What changes a nanobody's predicted binding to an acyl carrier protein

The target is an acyl carrier protein from Prevotellaceae.

Target sequence: MSRQQEIAQIVLEILEEPISEKSINEIINSQNITDMGMTSLNMVMFIVELENKYDCKIDITGLCTKDMHTVAGWCKLIDKVITK

Starting nanobody, numbered sequentially along the chain: EVQLVESGGGLVQPGGSLRLSCAASGGTSERNVMGWFRQAPGKEREFVAAILLSTGFRAYADSVKGRFTISADNSKNTAYLQMNSLKPEDTAVYYCAKIRRPGHVDWGQGTLVTVSS

Predicted complex (target, then binder):
């Protein structure tokens, strides 16, 4: 499973939506995952799930909010954090 | 066994302020979320505020944004909720929560906040 697919699966788990190839691709291609019913609490839980999955610390201070809207943006952030 | 102990509730006039505290006697982890929920009589428990302990990232319900501030002191395993500009609609039992994962929540016993003129 690619990094983008892994992140999309976590989004679906938090939203309590069925996980399928179709639903994963829908999340990956979304221009703004926060418009898909992500509450502010869901976003906090998303970040902590990412920290658990990748055994890292995700500090979003100073990040472009546009990158936090997409799976690709989160993938880029996580790749940067775990490469260090 | 995790125990969450809330304090700071009470009676306050509209426009007043209160500060709630929640101590986690079993400790906390950087990967915990600490938060506050509230339940008014006859209503469902609703989210108020949360803080991610690893970085201090915060979330708020729209109804309290700009009036309430959540903070944490990880060295004391304690979260705080500063409540300003209180309204009668804020009257509720406030519950501290420690959240390890979605669906895995440790709850406090609750502290009553009454906002009445």
């Amino acid at each position: 499973m690619s990094r983008q697919q892994e992140i999309a699966q976590i989004v679906l788990e938090i939203l309590e939506e069925p996980i399928s190839e179709k639903s994963i691709n829908e999340i990956i291609n979304s221009q703004n995952i926060t418009d898909m019913g992500m509450t502010s609490l869901n976003m906090v839980m998303f970040i902590v799930e990412l920290e658990n999955k990748y055994d890292c610390k995700i500090d979003i201070t100073g990040l472009c909010t546009k990158d936090m809207h997409t799976v690709a943006g989160w993938c880029k952030l996580i790749d940067k954090v775990i490469t260090k | 066994e995790v125990q969450l102990v809330e304090s700071g509730g009470g009676l306050v006039q509209p426009g007043g302020s209160l500060r709630l505290s929640c101590a986690a006697s079993g400790g906390t982890s950087e990967r915990n979320v600490m938060g506050w929920f509230r339940q008014a009589p006859g209503k469902e428990r609703e989210f108020v505020a949360a803080i991610l302990l690893s970085t201090g990232f915060r979330a708020y319900a729209d109804s309290v944004k700009g009036r309430f501030t959540i903070s944490a002191d990880n060295s004391k395993n304690t979260a705080y909720l500063q409540m300003n500009s209180l309204k009668p609609e804020d009257t509720a039992v406030y519950y501290c929560a420690k959240i390890r994962r979605p669906g895995h929540v440790d709850w406090g016993q609750g502290t009553l906040v009454t906002v009445s003129s």

All structures and outcomes here are computed predictions rather than measurements, and real binding may differ.

1. Q: What does Leu52→Asn do in the nanobody's CDR2? A: Predicted affinity is much lower. Leucine rests against the target's Ile47 and Val48, whereas the mutant cannot be placed reliably on the target. A polar amide probably suits this hydrophobic patch poorly. The starting design remains the baseline.

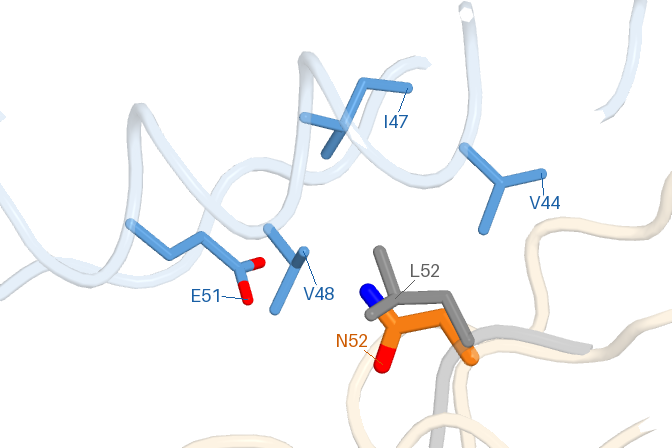
Leu52→Asn laid onto the earlier pose, with the old side chain gray, the new one orange, and target Val44, Ile47, Val48 and Glu51 blue. Here and below, any dashes link polar atoms that lie close in one sampled model; some don't hold up in repeat predictions, and the text doesn't count them.

2. Q: How does Pro102→Val fare in CDR3? A: Predicted affinity is higher. Proline touches target Met45 and Glu49. Valine gives up Met45 but stays against Glu49 and adds a backbone hydrogen bond to it, plausibly using the backbone NH that proline lacks. The nanobody's Arg100 also gains a backbone hydrogen bond to target Asn52. This mutant becomes the baseline.

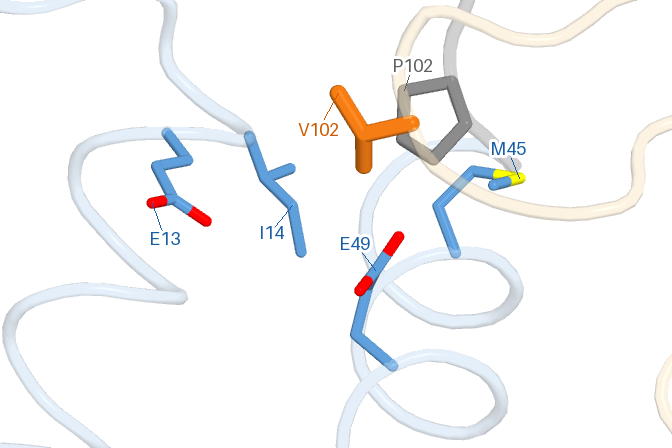
Pro102→Val with target Glu13, Ile14, Met45 and Glu49.

3. Q: What follows from Ser54→Tyr in CDR2? A: It is expected to hurt badly. Serine hydrogen-bonds to target Glu51 and lies against Lys57, but tyrosine keeps only the Lys57 contact. Its hydroxyl, at the end of a long ring, probably cannot stand in for serine's. Ser54 stays.

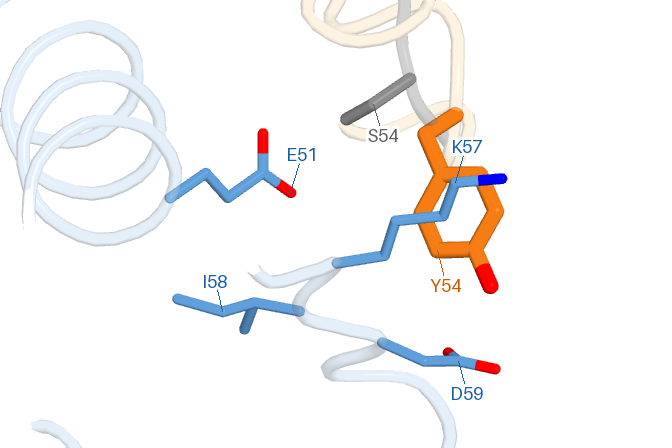
Ser54→Tyr with target Glu51, Lys57, Ile58 and Asp59.

4. Q: And Thr55→Ile, one position along? A: This change is expected to hurt. Threonine touches target Asp59, while isoleucine meets Lys57 and Ile60 instead, and the nanobody's Arg100 loses its backbone bond to target Asn52. A small polar side chain may suit this charged loop better. Thr55 is retained.

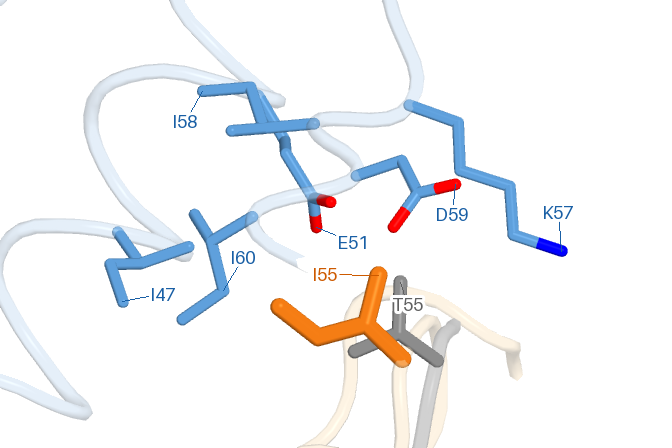
Thr55→Ile with target Lys57, Ile58, Asp59 and Ile60.

5. Q: What is the effect of Ser54→Ala? A: Predicted affinity is far lower. Alanine cannot hydrogen-bond to target Glu51 and only grazes Lys57, and the nanobody's Val33 and Leu52 both lose touch with target Val48. Since smaller and larger replacements both forfeit the Glu51 bond, serine's hydroxyl looks like an anchor. The baseline stands.

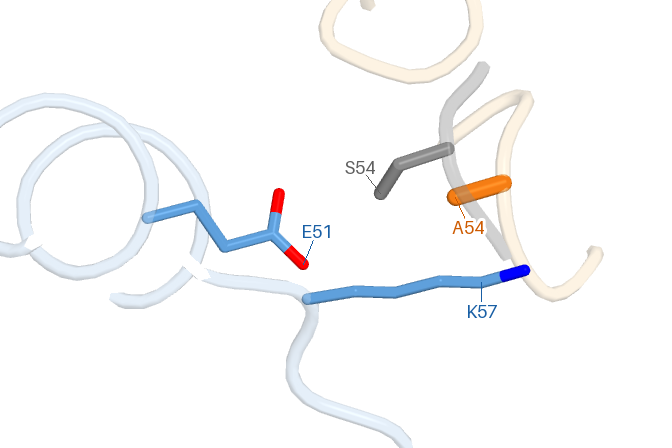
Ser54→Ala with target Glu51 and Lys57.

6. Q: How does Leu52→Tyr compare with the baseline? A: Predicted affinity is lower. Tyrosine keeps leucine's contacts with target Ile47 and Val48 and adds a hydrogen bond to Glu51. However, the nanobody's Val33, Thr55 and Arg100 lose interactions with target Val48, Asp59 and Asn52, respectively. Despite gains elsewhere, the bulky ring may disturb the surrounding fit. Leu52 stays.

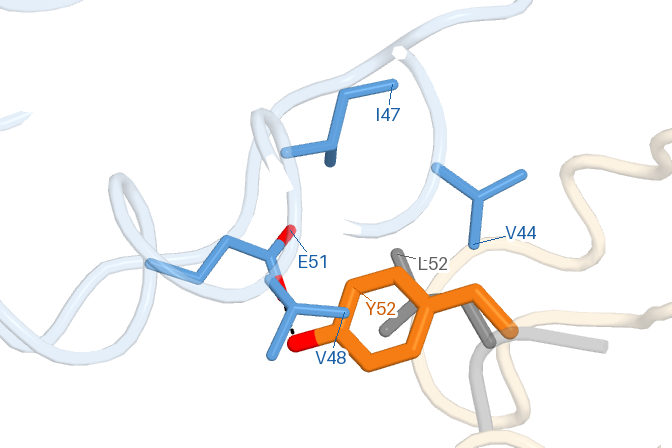
Leu52→Tyr with target Val44, Ile47, Val48 and Glu51.

7. Q: What happens with Gly103→Tyr in CDR3? A: It is expected to hurt, and is dropped. Neither residue touches the target consistently, so the contacts do not explain the result. The loop may benefit from glycine's flexibility.

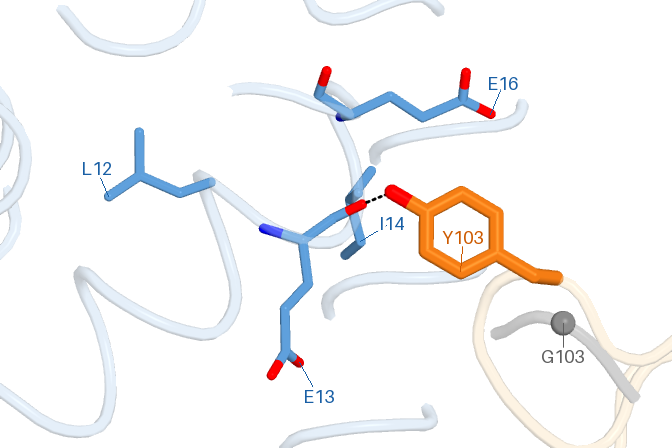
Gly103→Tyr with target Leu12, Glu13, Ile14 and Glu16.

8. Q: What about Ile99→Pro, early in CDR3? A: Predicted affinity is much lower. Isoleucine leans on target Met45, but with proline the model finds no dependable arrangement of the complex. Proline's shorter reach and rigid backbone may remove that contact and distort the loop. The baseline is unchanged.

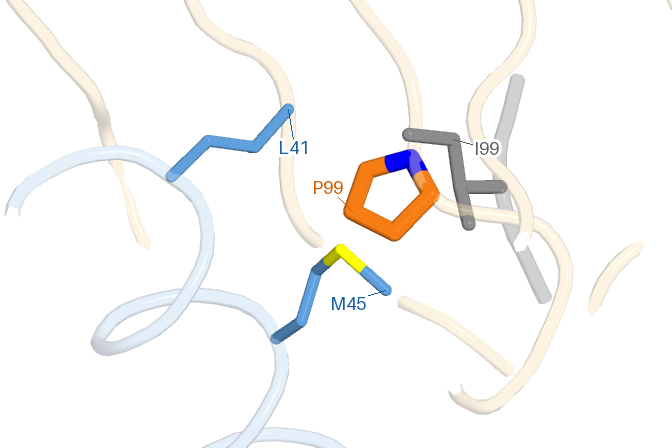
Ile99→Pro with target Leu41 and Met45.

9. Q: What does Phe57→Tyr do in CDR2? A: Predicted affinity is about the same. Both rings cover target Met43, Val44, Ile47 and Ile60. The ring seems to do the work on this hydrophobic surface, with the hydroxyl adding no new interaction. Phe57 is kept.

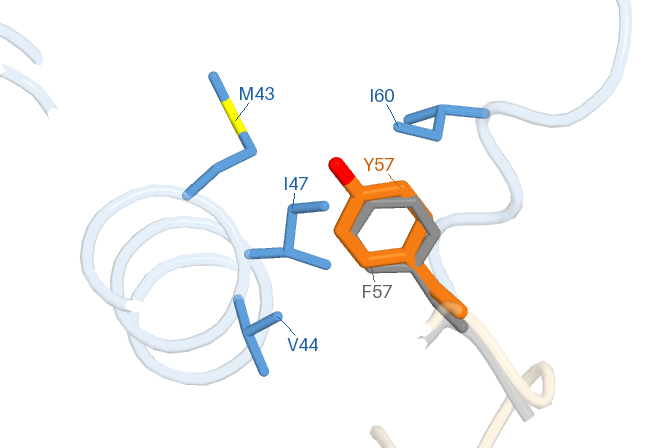
Phe57→Tyr with target Met43, Val44, Ile47 and Ile60.

10. Q: How does Ile99→Met fare? A: It is expected to help. Methionine touches target Met45 as isoleucine does, and the differences lie elsewhere. The nanobody's Val33 now reaches Met45 too, and its Arg31 gains contact with target Cys56 and a backbone hydrogen bond to Asn52, though Val102 no longer lies against target Glu49. A flexible, unbranched side chain may let the surfaces settle together better. The baseline now carries Pro102→Val + Ile99→Met.

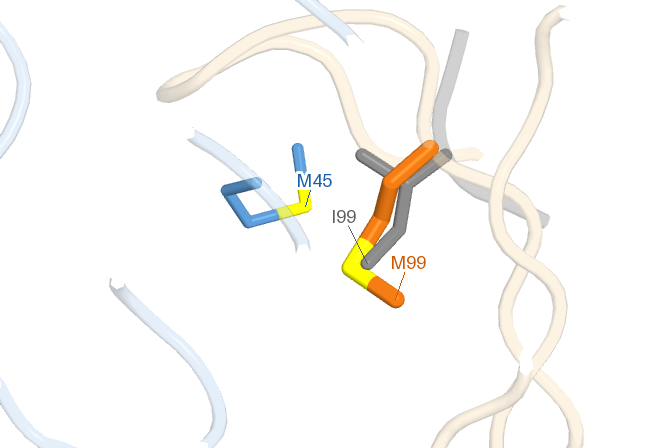
Ile99→Met with target Met45.

11. Q: What does Leu52→Tyr do with Met99 in place? A: Predicted affinity is far lower. Leucine here already touches target Ile47, Val48 and Glu51, and tyrosine again adds a hydrogen bond to Glu51. Some new contacts form elsewhere, but the nanobody's Arg31 loses its backbone bond to target Asn52 and its close fit against Asp55 and Cys56. Once more, the ring seems to unsettle other contacts, and Leu52 remains.

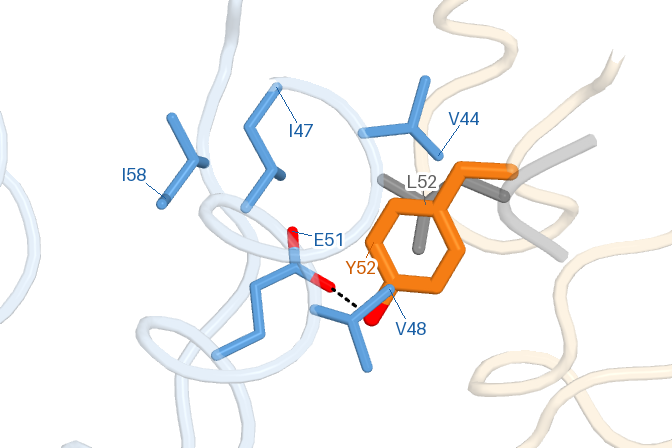
Leu52→Tyr with target Ile47, Val48, Glu51 and Ile58.

12. Q: And Ser54→Tyr on this baseline? A: It is again expected to hurt severely. Tyrosine still touches target Lys57 but loses serine's hydrogen bond to Glu51 and backbone bond to Lys57. The nanobody's Arg100 also loses its bond to target Asn52. The site appears to need a short hydrogen-bond donor, and serine stays.

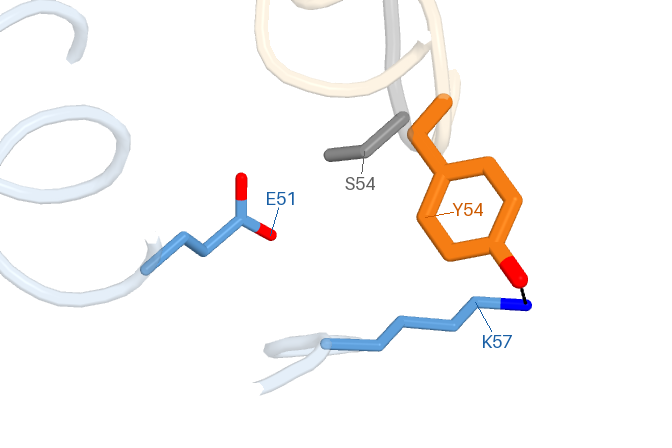
Ser54→Tyr with target Glu51 and Lys57.

13. Q: What is the effect of Phe57→Gly? A: Predicted affinity is much lower. Phenylalanine spans target Met43, Val44, Ile47 and Ile60, while glycine makes no lasting contact. Together with the neutral tyrosine mutant, this suggests that the patch needs a large side chain to cover it. The change is discarded.

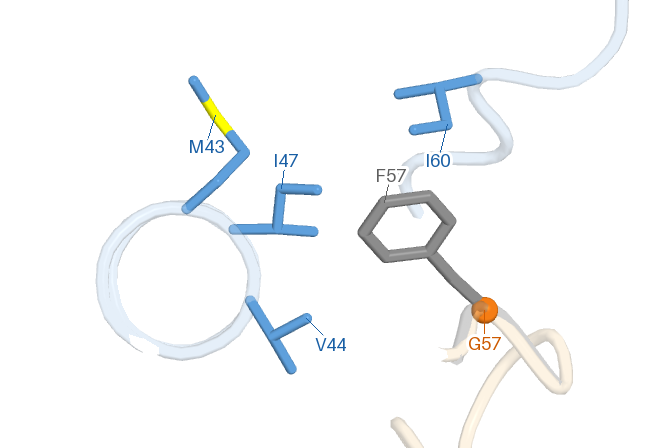
Phe57→Gly with target Met43, Val44, Ile47 and Ile60.

14. Q: How does Gly103→Tyr behave alongside Met99? A: Predicted affinity is essentially unchanged. Where glycine has no regular partner, tyrosine now touches target Glu13 and Glu16 and hydrogen-bonds to the Glu13 backbone. These contacts may just offset a cost of replacing glycine, which would fit the earlier loss when tyrosine made none. Gly103 stays.

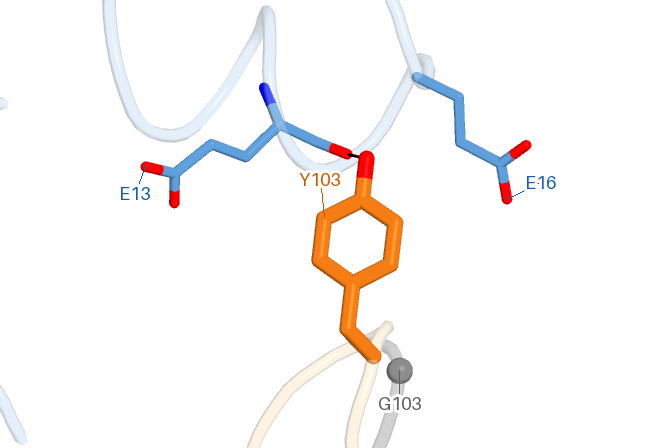
Gly103→Tyr with target Glu13 and Glu16.

15. Q: What follows from Arg31→Leu in CDR1? A: It is expected to hurt greatly. Arginine lies along target Glu51, Asn52, Asp55 and Cys56, with a backbone hydrogen bond to Asn52 and both a salt bridge and a hydrogen bond to Asp55. Leucine holds none of these, and the nanobody's Ser54 loses its backbone bond to target Lys57. CDR1 seems to lose its hold on this polar edge. Arg31 is retained.

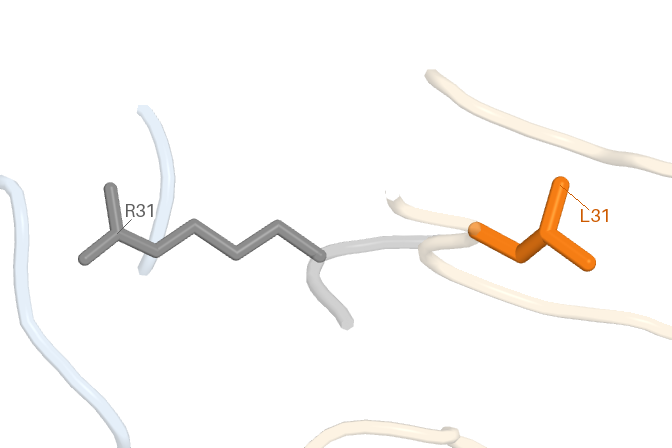
Arg31→Leu, with the old binder laid onto the new pose and no target residue near enough to draw.

16. Q: And Arg31→Pro? A: Predicted affinity is about level with the baseline. Proline gives up target Asp55 and Cys56 but keeps contact with Glu51 and Asn52, including the backbone bond to Asn52. The nanobody's Ser54 loses the same bond as in the leucine mutant. The salt bridge therefore looks dispensable if the loop stays seated, which proline's rigidity may encourage. The baseline keeps Arg31.

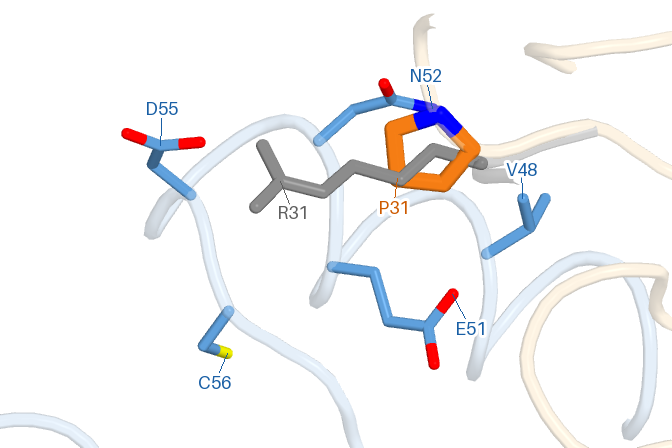
Arg31→Pro with target Glu51, Asn52, Asp55 and Cys56.

17. Q: What does Arg101→Tyr do in CDR3? A: Predicted affinity is lower. Arginine rests against target Glu49, whereas tyrosine only brushes Met45 and Glu49, and the nanobody's Arg31 loses contact with target Cys56. A long, positive side chain probably suits the acidic neighbor better, although no salt bridge is modelled. Arg101 stays.

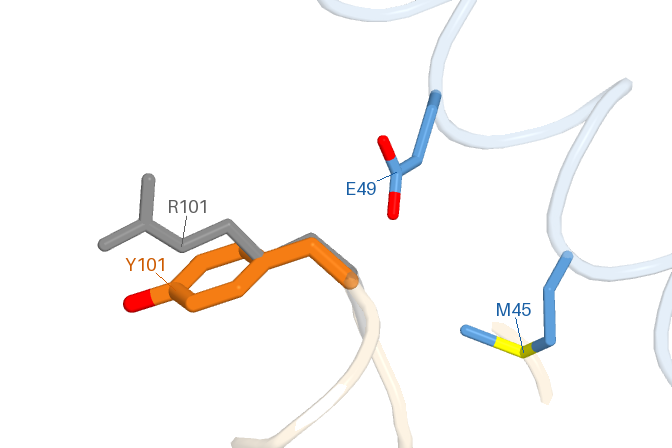
Arg101→Tyr with target Met45 and Glu49.

18. Q: How does Leu52→Arg fare? A: It is expected to hurt badly. Leucine fits against target Ile47, Val48 and Glu51, but the arginine mutant has no reliably predicted position on the target. Even with Glu51 nearby, burying a charge on this largely hydrophobic spot is probably too costly. The baseline stands.

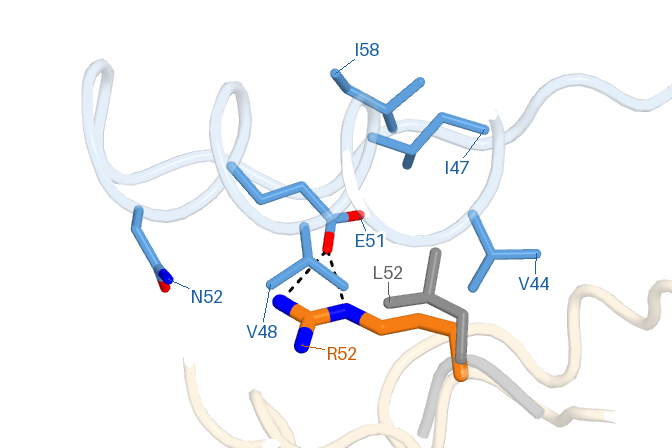
Leu52→Arg with target Val44, Ile47, Val48 and Glu51.

The best design carries Pro102→Val + Ile99→Met. Its predicted affinity is far higher than the starting design's, and its interface is modelled with moderate confidence.

Final sequence: EVQLVESGGGLVQPGGSLRLSCAASGGTSERNVMGWFRQAPGKEREFVAAILLSTGFRAYADSVKGRFTISADNSKNTAYLQMNSLKPEDTAVYYCAKMRRVGHVDWGQGTLVTVSS

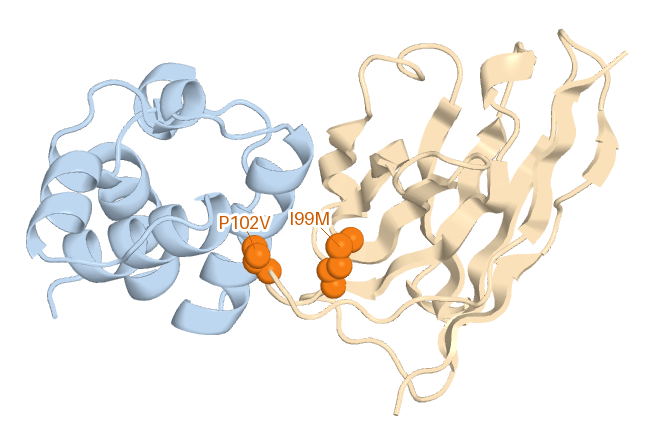
The final complex, with the target pale blue, the nanobody pale orange, and the changed side chains Met99 and Val102 as orange spheres.

Against this target, the predictions favor nonpolar cover for the helix running from Leu41 to Val48. The nanobody does best with leucine at 52 against target Ile47 and Val48, an aromatic ring at 57 over Met43, Val44, Ile47 and Ile60, and methionine at 99 against Met45. Its Val33, Phe37 and Phe47 also touch this helix, though they are untested.

Around that core, the predictions favor well-placed polar interactions: serine at 54 for target Glu51 and Lys57, threonine at 55 beside Asp59, arginine at 101 beside Glu49, and valine at 102, whose backbone bonds to Glu49. At 31, either arginine or proline keeps CDR1 against target Glu51 and Asn52.

They disfavor polar, charged or bulky replacements for the nanobody's Leu52, loss of its Ser54 hydroxyl or Phe57 ring, proline at 99 and leucine at 31. Added contacts alone are not enough, as tyrosine at 52 or 103 can gain a hydrogen bond without raising predicted affinity.